Nanobody variants against an NtrC family response regulator

The target is a DNA-binding NtrC family response regulator from an unclassified Rhodanobacter, possibly one domain of it: MANLAILIVEDQPDVRDSIERMVEQWPHVDVHSAEGFLSAAISINAMQRLDLLLSDLYFPDEMNGIDIADLAVRTHAEVAIVLFSADRQADIEGMREDYEFMQKPFNQEQLTVHVDNAFSKLRTSAEWLLGLSARDDFSLH

The starting nanobody, numbered sequentially along its chain, is: EVQLVESGGGLVQAGESLRLSCAASGSITHIGIAGWYRQPPGKQREGVAAIDIDGDTAYAESVKGRFAISKANAKNTVYLQMNSLRPEDTAVYYCKVIFLRFDYWGQGTQVTVSS

In silico complex, binder last:
Amino acid sequence: MANLAILIVEDQPDVRDSIERMVEQWPHVDVHSAEGFLSAAISINAMQRLDLLLSDLYFPDEMNGIDIADLAVRTHAEVAIVLFSADRQADIEGMREDYEFMQKPFNQEQLTVHVDNAFSKLRTSAEWLLGLSARDDFSLH
Amino acid sequence: EVQLVESGGGLVQAGESLRLSCAASGSITHIGIAGWYRQPPGKQREGVAAIDIDGDTAYAESVKGRFAISKANAKNTVYLQMNSLRPEDTAVYYCKVIFLRFDYWGQGTQVTVSS
């Protein structure tokens, strides 16, 4: 199995390092990081495969994590998206249903659950796993 | 290194119950998507039960109402409760866990149901 290619986008170095340490505990990961929209865009366009984007929603430069996620999805067909913020999910405009949200602060267990949710949005129901359903995977587009 | 270990199989009489367990170890710290599959003697492996990240379940028609899949994340374990067992439930039972997009399989446990 190929390693999971992960991009973490966070402008605060200590927060970025903390997320990197959490993710590096998972098996079979290749971890990349960026500090804002421009460096994230460079990474997204340079990587052969991006499996998971973990991005802050807000940056000082007026770009936000939704724009980064939209770029990632347009560039990599099967990328899972997890966005995070101190704000509550209900207060966030422009959030797509297929993007997973995580409220700060979070621990390793919470990160893992939300990432599994994001991958599940790309996959199908329990019925599809058994070959019992022709349910479309429309969360993958 | 990740490993799934099934247990709880054995020989039982028709009408009895068994509970299978599938314990994940190593780097698997969360069970989101999991399933049980079985291979009857001389037949292809077939799906039995599955549970997804939202806790929704699905079952093969032949086991609906008799079998129940569950998970306990505190124990990193998937279960299959098998009630009202029949001779045709005789098979090697395998668990499958999907963790962070990767598929993991157990080695299997034998269930034999005598009449």

All structures and outcomes here come from computational prediction, not from an assay.

Q: Would I53S with F99W likely compromise the binder's hold on the target?

A: Yes, the predicted hold weakens. In the starting design, CDR2 Ile53 rests against target Asn117 and Ser120, and CDR3 Phe99 against target Pro27 and Thr112. Serine offers less surface and tryptophan needs more room, but the variant cannot be placed reliably, so either could be responsible.

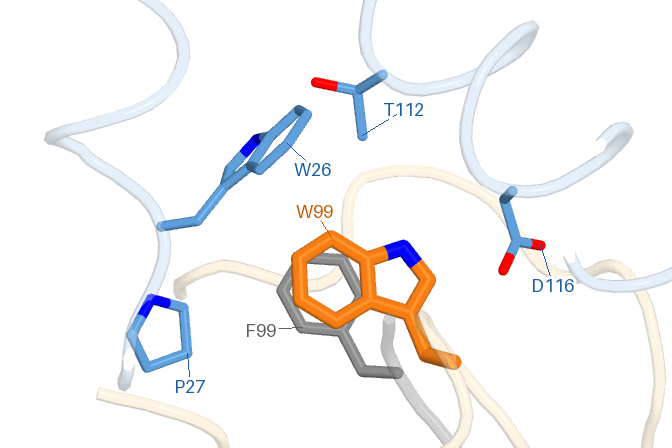
F99W beside target Pro27 and Thr112, with old side chains gray, new ones orange and target residues blue. Only one of the repeated predictions is pictured each time, with dashes for its possible hydrogen bonds; only those that persist from model to model count as bonds in the text.

Q: How do I53W, F99P and L100G affect affinity?

A: Predicted affinity falls sharply, leaving no dependable pose. The binder's Leu100, in CDR3, ordinarily nestles among target Trp26, Val115, Asp116 and Phe119, its backbone hydrogen-bonded to Asp116. Glycine removes that hydrophobic side chain, while the neighboring proline may distort the loop.

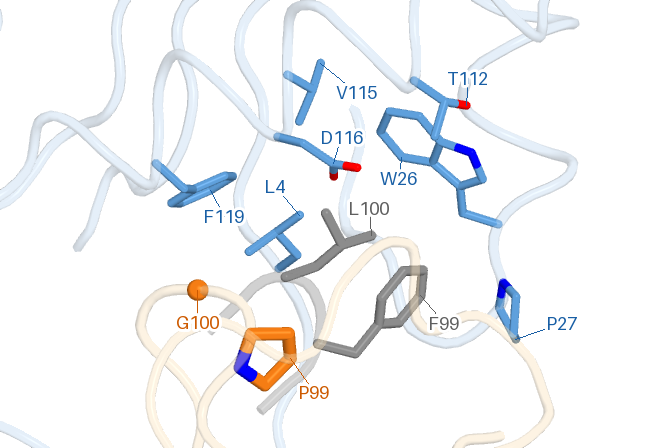
L100G and F99P near target Trp26, Val115 and Phe119.

Q: Does the F99H, L100I variant bind more tightly than the current lead, still the starting design?

A: No, modelled binding is much weaker, and its position is uncertain. Isoleucine branches nearer the backbone than leucine and may fit the hydrophobic patch at target Trp26 poorly, though histidine's share is unresolved.

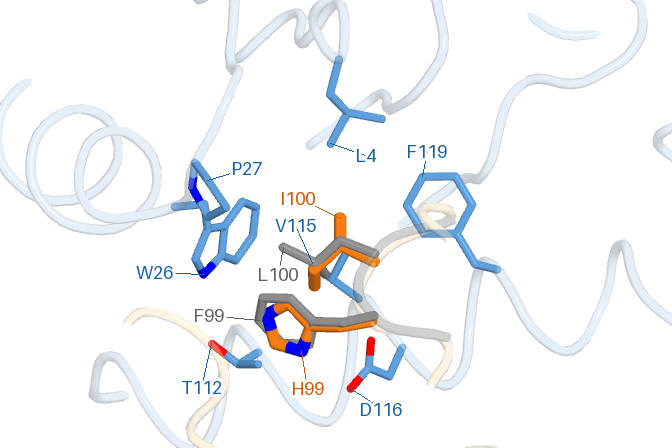
L100I and F99H near target Trp26, Thr112 and Phe119.

Q: Is T57E with L100I an upgrade or a downgrade?

A: A predicted downgrade, without a trustworthy pose. The binder's Thr57, in CDR2, only grazes target Ala126, so suspicion falls on L100I, shared with the previous variant.

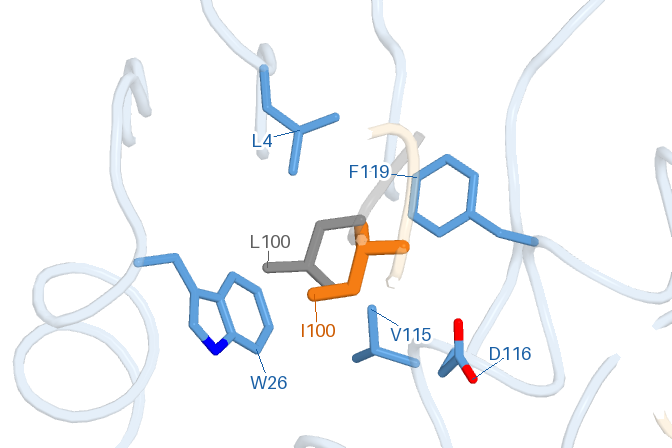
L100I among target Trp26, Val115 and Phe119.

Q: Would I33D, I53R and D56N loosen the binder's grip?

A: Unlikely; the predicted grip stays about the same, and the lead stands. In CDR1, Asp33 turns isoleucine's packing on target Ser120 into a hydrogen bond and forms a salt bridge with target Arg123. However, binder Arg53 approaches the like-charged target Lys121, and binder Arg101 loses its backbone bond to Arg123. Gains and costs may cancel, with binder Asn56 remaining peripheral.

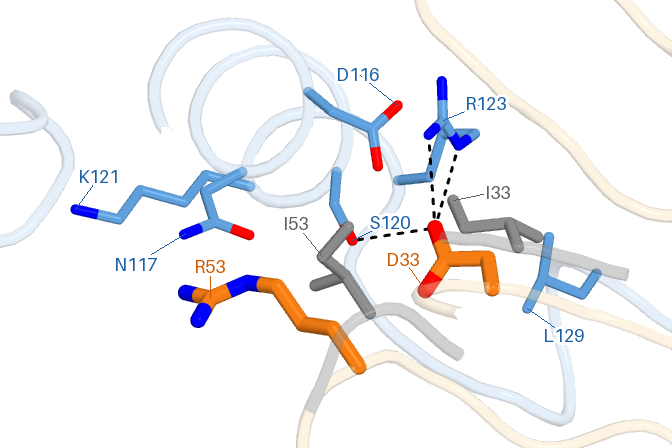
I53R and I33D near target Ser120, Lys121 and Arg123.

Q: What do H30Y and F99P do to affinity?

A: Computed affinity drops steeply, and no convincing complex emerges. The lead's His30, in CDR1, lies against target Val113 and Asp116. Tyrosine may crowd that spot, and proline may again bend CDR3 unfavorably.

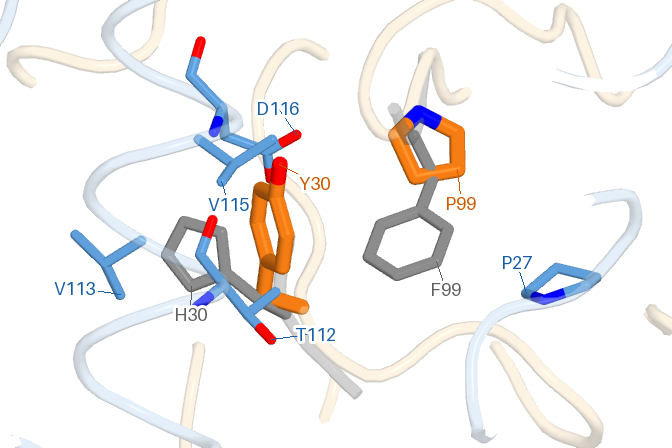
H30Y and F99P laid onto the earlier design's pose, near target Pro27, Val113 and Asp116.

Q: Does the I53R, I98P variant bind more tightly than the current lead?

A: No, predicted binding is weaker, with no settled pose. Binder Arg53 has already appeared in a neutral variant, which points tentatively to proline disturbing CDR3 where Ile98 meets target Leu129.

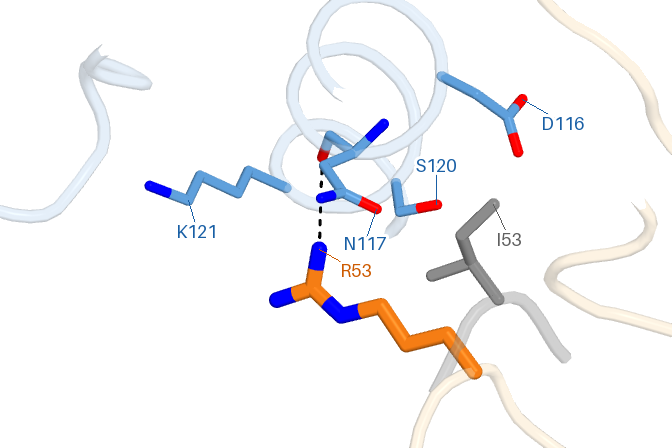
I53R near target Asn117, Ser120 and Lys121.

Q: Is G32N with Y59A an upgrade or a downgrade?

A: A large predicted upgrade, and both swaps enter the lead. Gly32 in CDR1 hardly reaches target Asp116, whereas Asn32, whose amide can both donate and accept, hydrogen-bonds to target Asp116, Asn117 and Ser120. Binder His30 also gains a bond to Asp116. CDR2 position 59 only brushes target Leu130 before and after, so asparagine is the likelier cause.

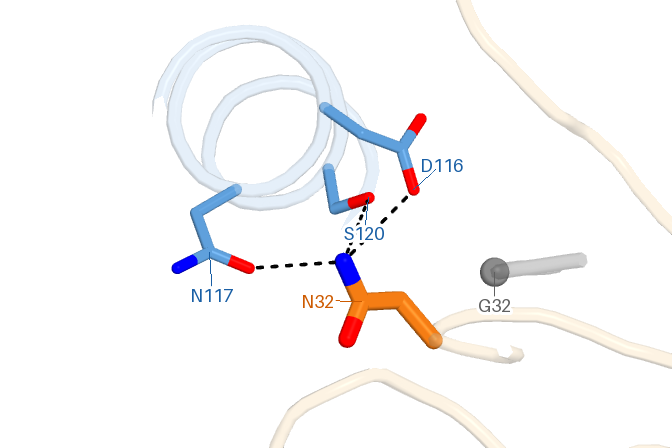
G32N beside target Asp116, Asn117 and Ser120.

Q: Would I51F with L100P compromise the hold?

A: Yes, severely in the prediction, which finds no reliable placement. Proline lacks both leucine's reach toward target Trp26 and a backbone NH, endangering the bond to target Asp116. Binder Ile51 has little target contact, though phenylalanine there could disturb CDR2.

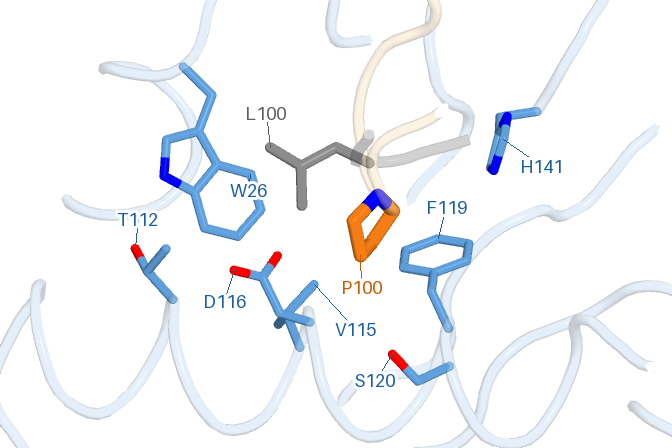
L100P near target Trp26, Val115 and Asp116.

Q: How do N32G, I53T and R101L affect affinity?

A: Predicted affinity decreases. Restoring binder Gly32 erases asparagine's hydrogen bonds, and the smaller Thr53 loses target Ser120. In CDR3, Leu101 keeps arginine's contacts with target Leu4 and Phe119 but forfeits its salt bridge to target Asp51. The lost polar contacts plausibly account for the decline.

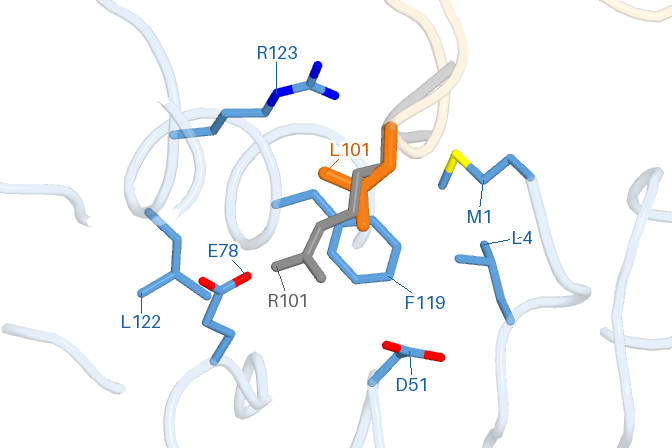
R101L near target Leu4, Asp51 and Phe119.

Q: Does the H30Y, I98Y, F99N variant bind more tightly than the current lead?

A: No, it is expected to bind far more weakly, and its pose is unresolved. The swaps put binder His30's hydrogen bond to target Asp116 at risk, add bulk near target Leu129 and remove the ring lying against target Thr112. Their effects cannot be separated.

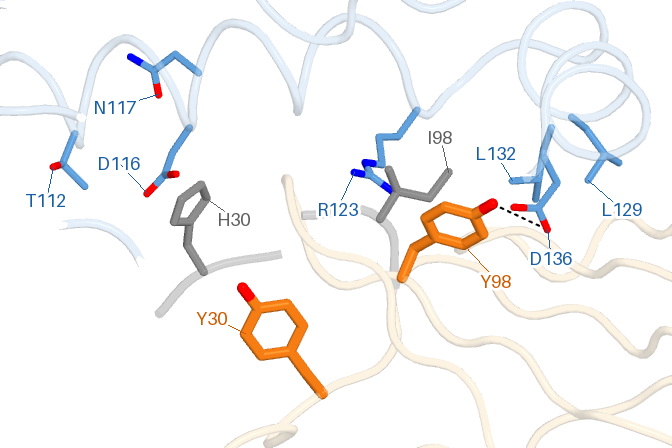
I98Y and H30Y near target Asp116 and Leu129.

Q: Is D54E with T57R an upgrade or a downgrade?

A: Neither; the prediction is a sideways move, and the lead stays. CDR2 position 54 never steadily meets the target, and position 57 only skims target Ala126, so the new side chains probably face mostly solvent.

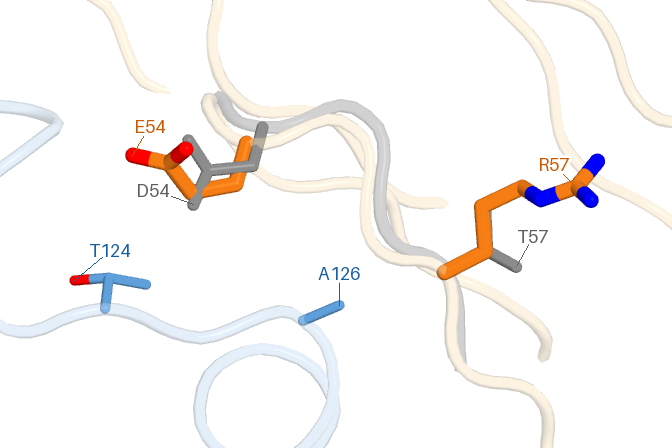
T57R and D54E with target Thr124 and Ala126.

Q: Would I33D with I51L weaken the hold?

A: Unlikely; the modelled hold tightens, making this the current lead. Binder Asp33 trades isoleucine's packing on target Ser120, Arg123 and Leu129 for a hydrogen bond to Ser120 and contact with Thr124. Binder Leu51 stays marginal, but its CDR2 neighbors Asp52 and Ile53 pick up target Ser125 and Lys121. Either swap may contribute.

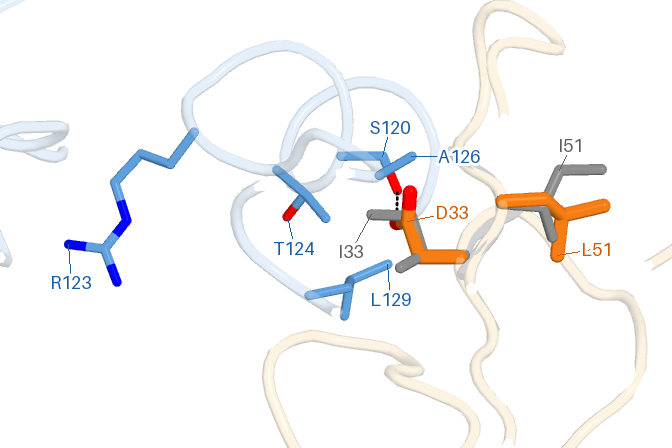
I33D and I51L near target Ser120, Thr124 and Leu129.

Q: What do T29G and N32Q do to affinity?

A: Predicted affinity falls greatly, and the contacts explain little. Binder Gln32 keeps the bonds to target Asp116 and Asn117, and position 29 has no steady contact. A longer amide or a floppier CDR1 might shift the binder, whose Ile53, Ala58 and Leu100 all lose some packing.

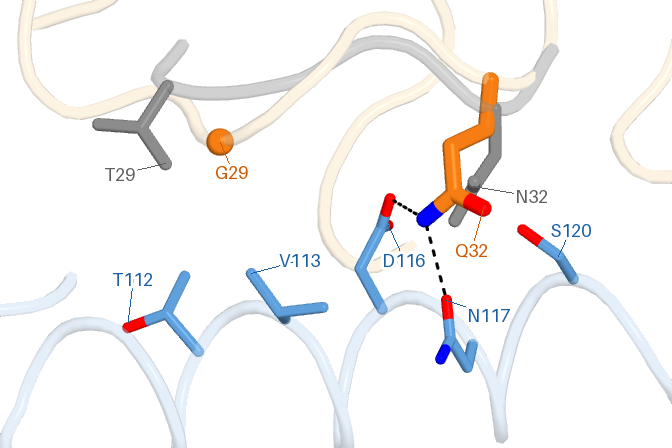
N32Q and T29G with target Asp116 and Asn117.

Q: Does the D33N, F99H, R101D variant bind more tightly than the current lead?

A: Yes, predicted binding is tighter, and all three swaps carry forward. Binder Asp101 gives up arginine's salt bridge to target Asp51 for bridges to target Arg123 and Arg135, suggesting that an acid suits this spot. Binder Asn33 keeps the Ser120 bond and regains target Leu129, while His99 retains target Asp116 but loses Thr112. No swap is tested alone, though His99 is evidently tolerable here.

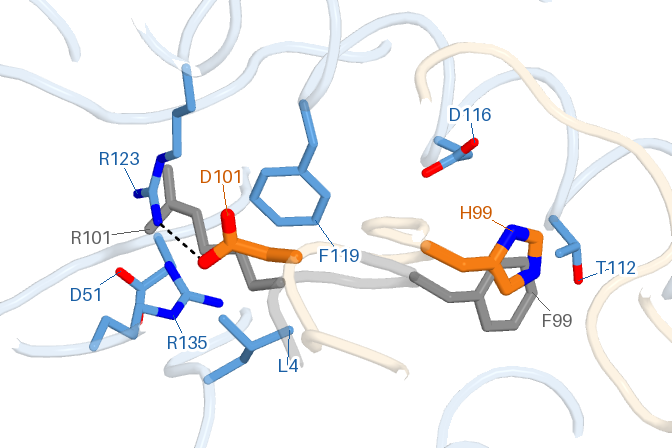
R101D and F99H near target Asp116, Arg123 and Arg135.

Q: Is D52N with I98V an upgrade or a downgrade?

A: A computed downgrade. The shorter binder Val98 loses isoleucine's packing on target Trp128 and scarcely reaches Leu129. Binder Asn52 moves its hydrogen bond from the backbone of target Ala126 to that of Thr124, and Asn33 loses its bond to target Ser120. Both the lost packing and the rearrangement may matter.

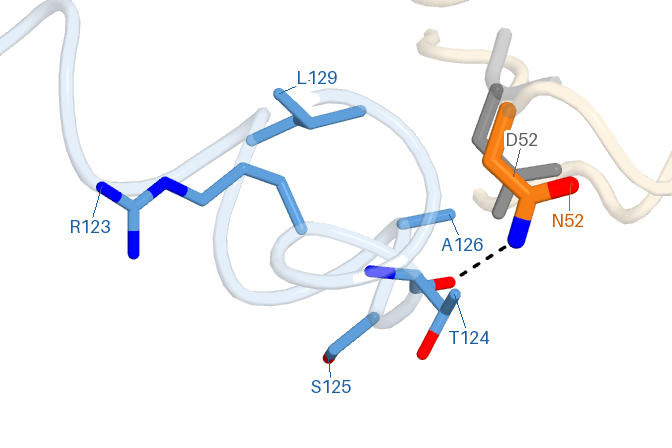
D52N near target Thr124, Ser125 and Ala126.

Q: Would I53D, I98R and L100A compromise the hold?

A: Yes, the predicted loss is large, with no credible pose. Charges replace binder Ile53 and Ile98, the latter against hydrophobic target Trp128 and Leu129, and alanine is probably too short to cover Leu100's patch.

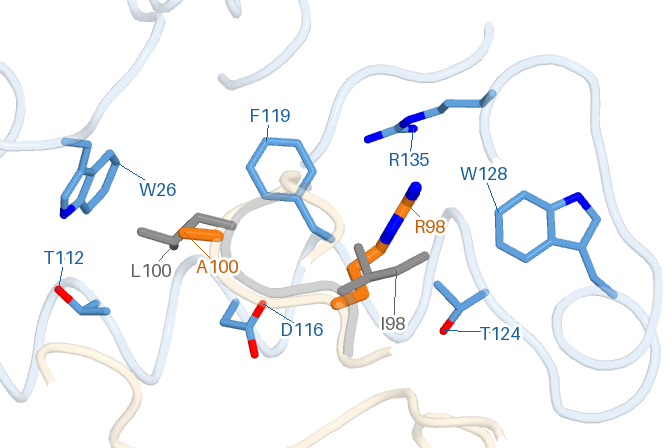
I98R and L100A laid onto the earlier design's pose, near target Trp26 and Trp128.

Q: How do N32F, L51A and I98L affect affinity?

A: Predicted affinity plunges. Binder Phe32 touches target Asp116 and Asn117 but cannot supply asparagine's hydrogen bonds, a likely cost. Binder Leu98 exchanges target Trp128 for Arg123, while Ala51 remains at the margin.

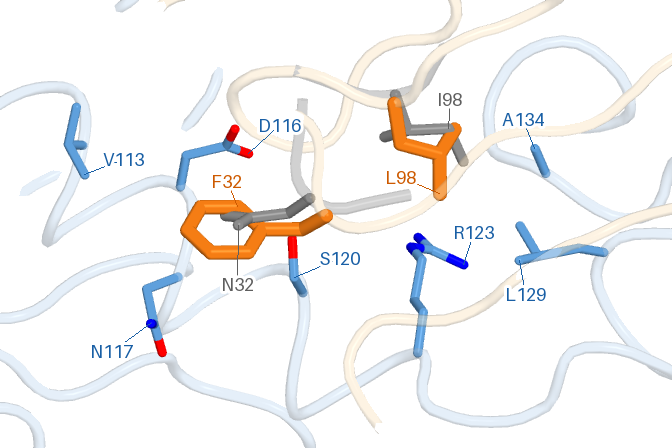
N32F and I98L near target Asp116, Asn117 and Leu129.

The best design carries G32N, I33N, I51L, Y59A, F99H and R101D, and is predicted to bind far better than the start: EVQLVESGGGLVQAGESLRLSCAASGSITHINNAGWYRQPPGKQREGVAALDIDGDTAAAESVKGRFAISKANAKNTVYLQMNSLRPEDTAVYYCKVIHLDFDYWGQGTQVTVSS

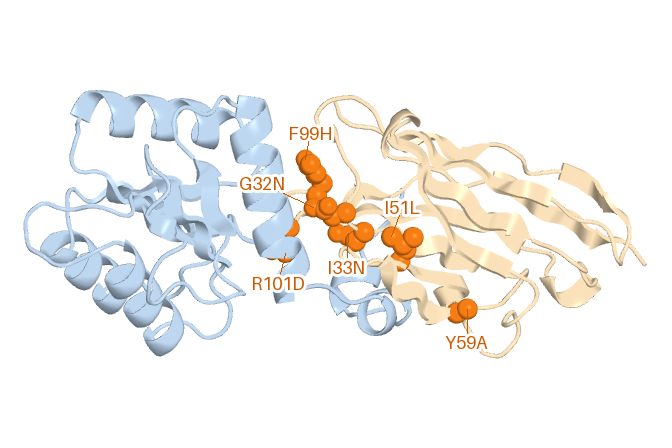
The final complex, with the target pale blue, the binder pale orange and changed side chains as orange spheres.

Against this target, the predictions favor small polar side chains along the helix bearing Asp116, Asn117 and Ser120, supplied by binder His30, Asn32 and Asn33. They favor hydrophobic shapes nearby: binder Leu100 against target Trp26 and Val115, Ile98 against Trp128 and Leu129, and Ile53 along Asn117 to Lys121. Binder Asp101 complements target Arg123 and Arg135, and Asp52 holds the backbone of target Ala126.

The predictions disfavor proline at binder positions 98 to 100, tyrosine at 30, and the replacements tried for Asn32, Ile98 or Leu100, even conservative ones. Because every variant combines swaps, these preferences for individual positions remain inferences.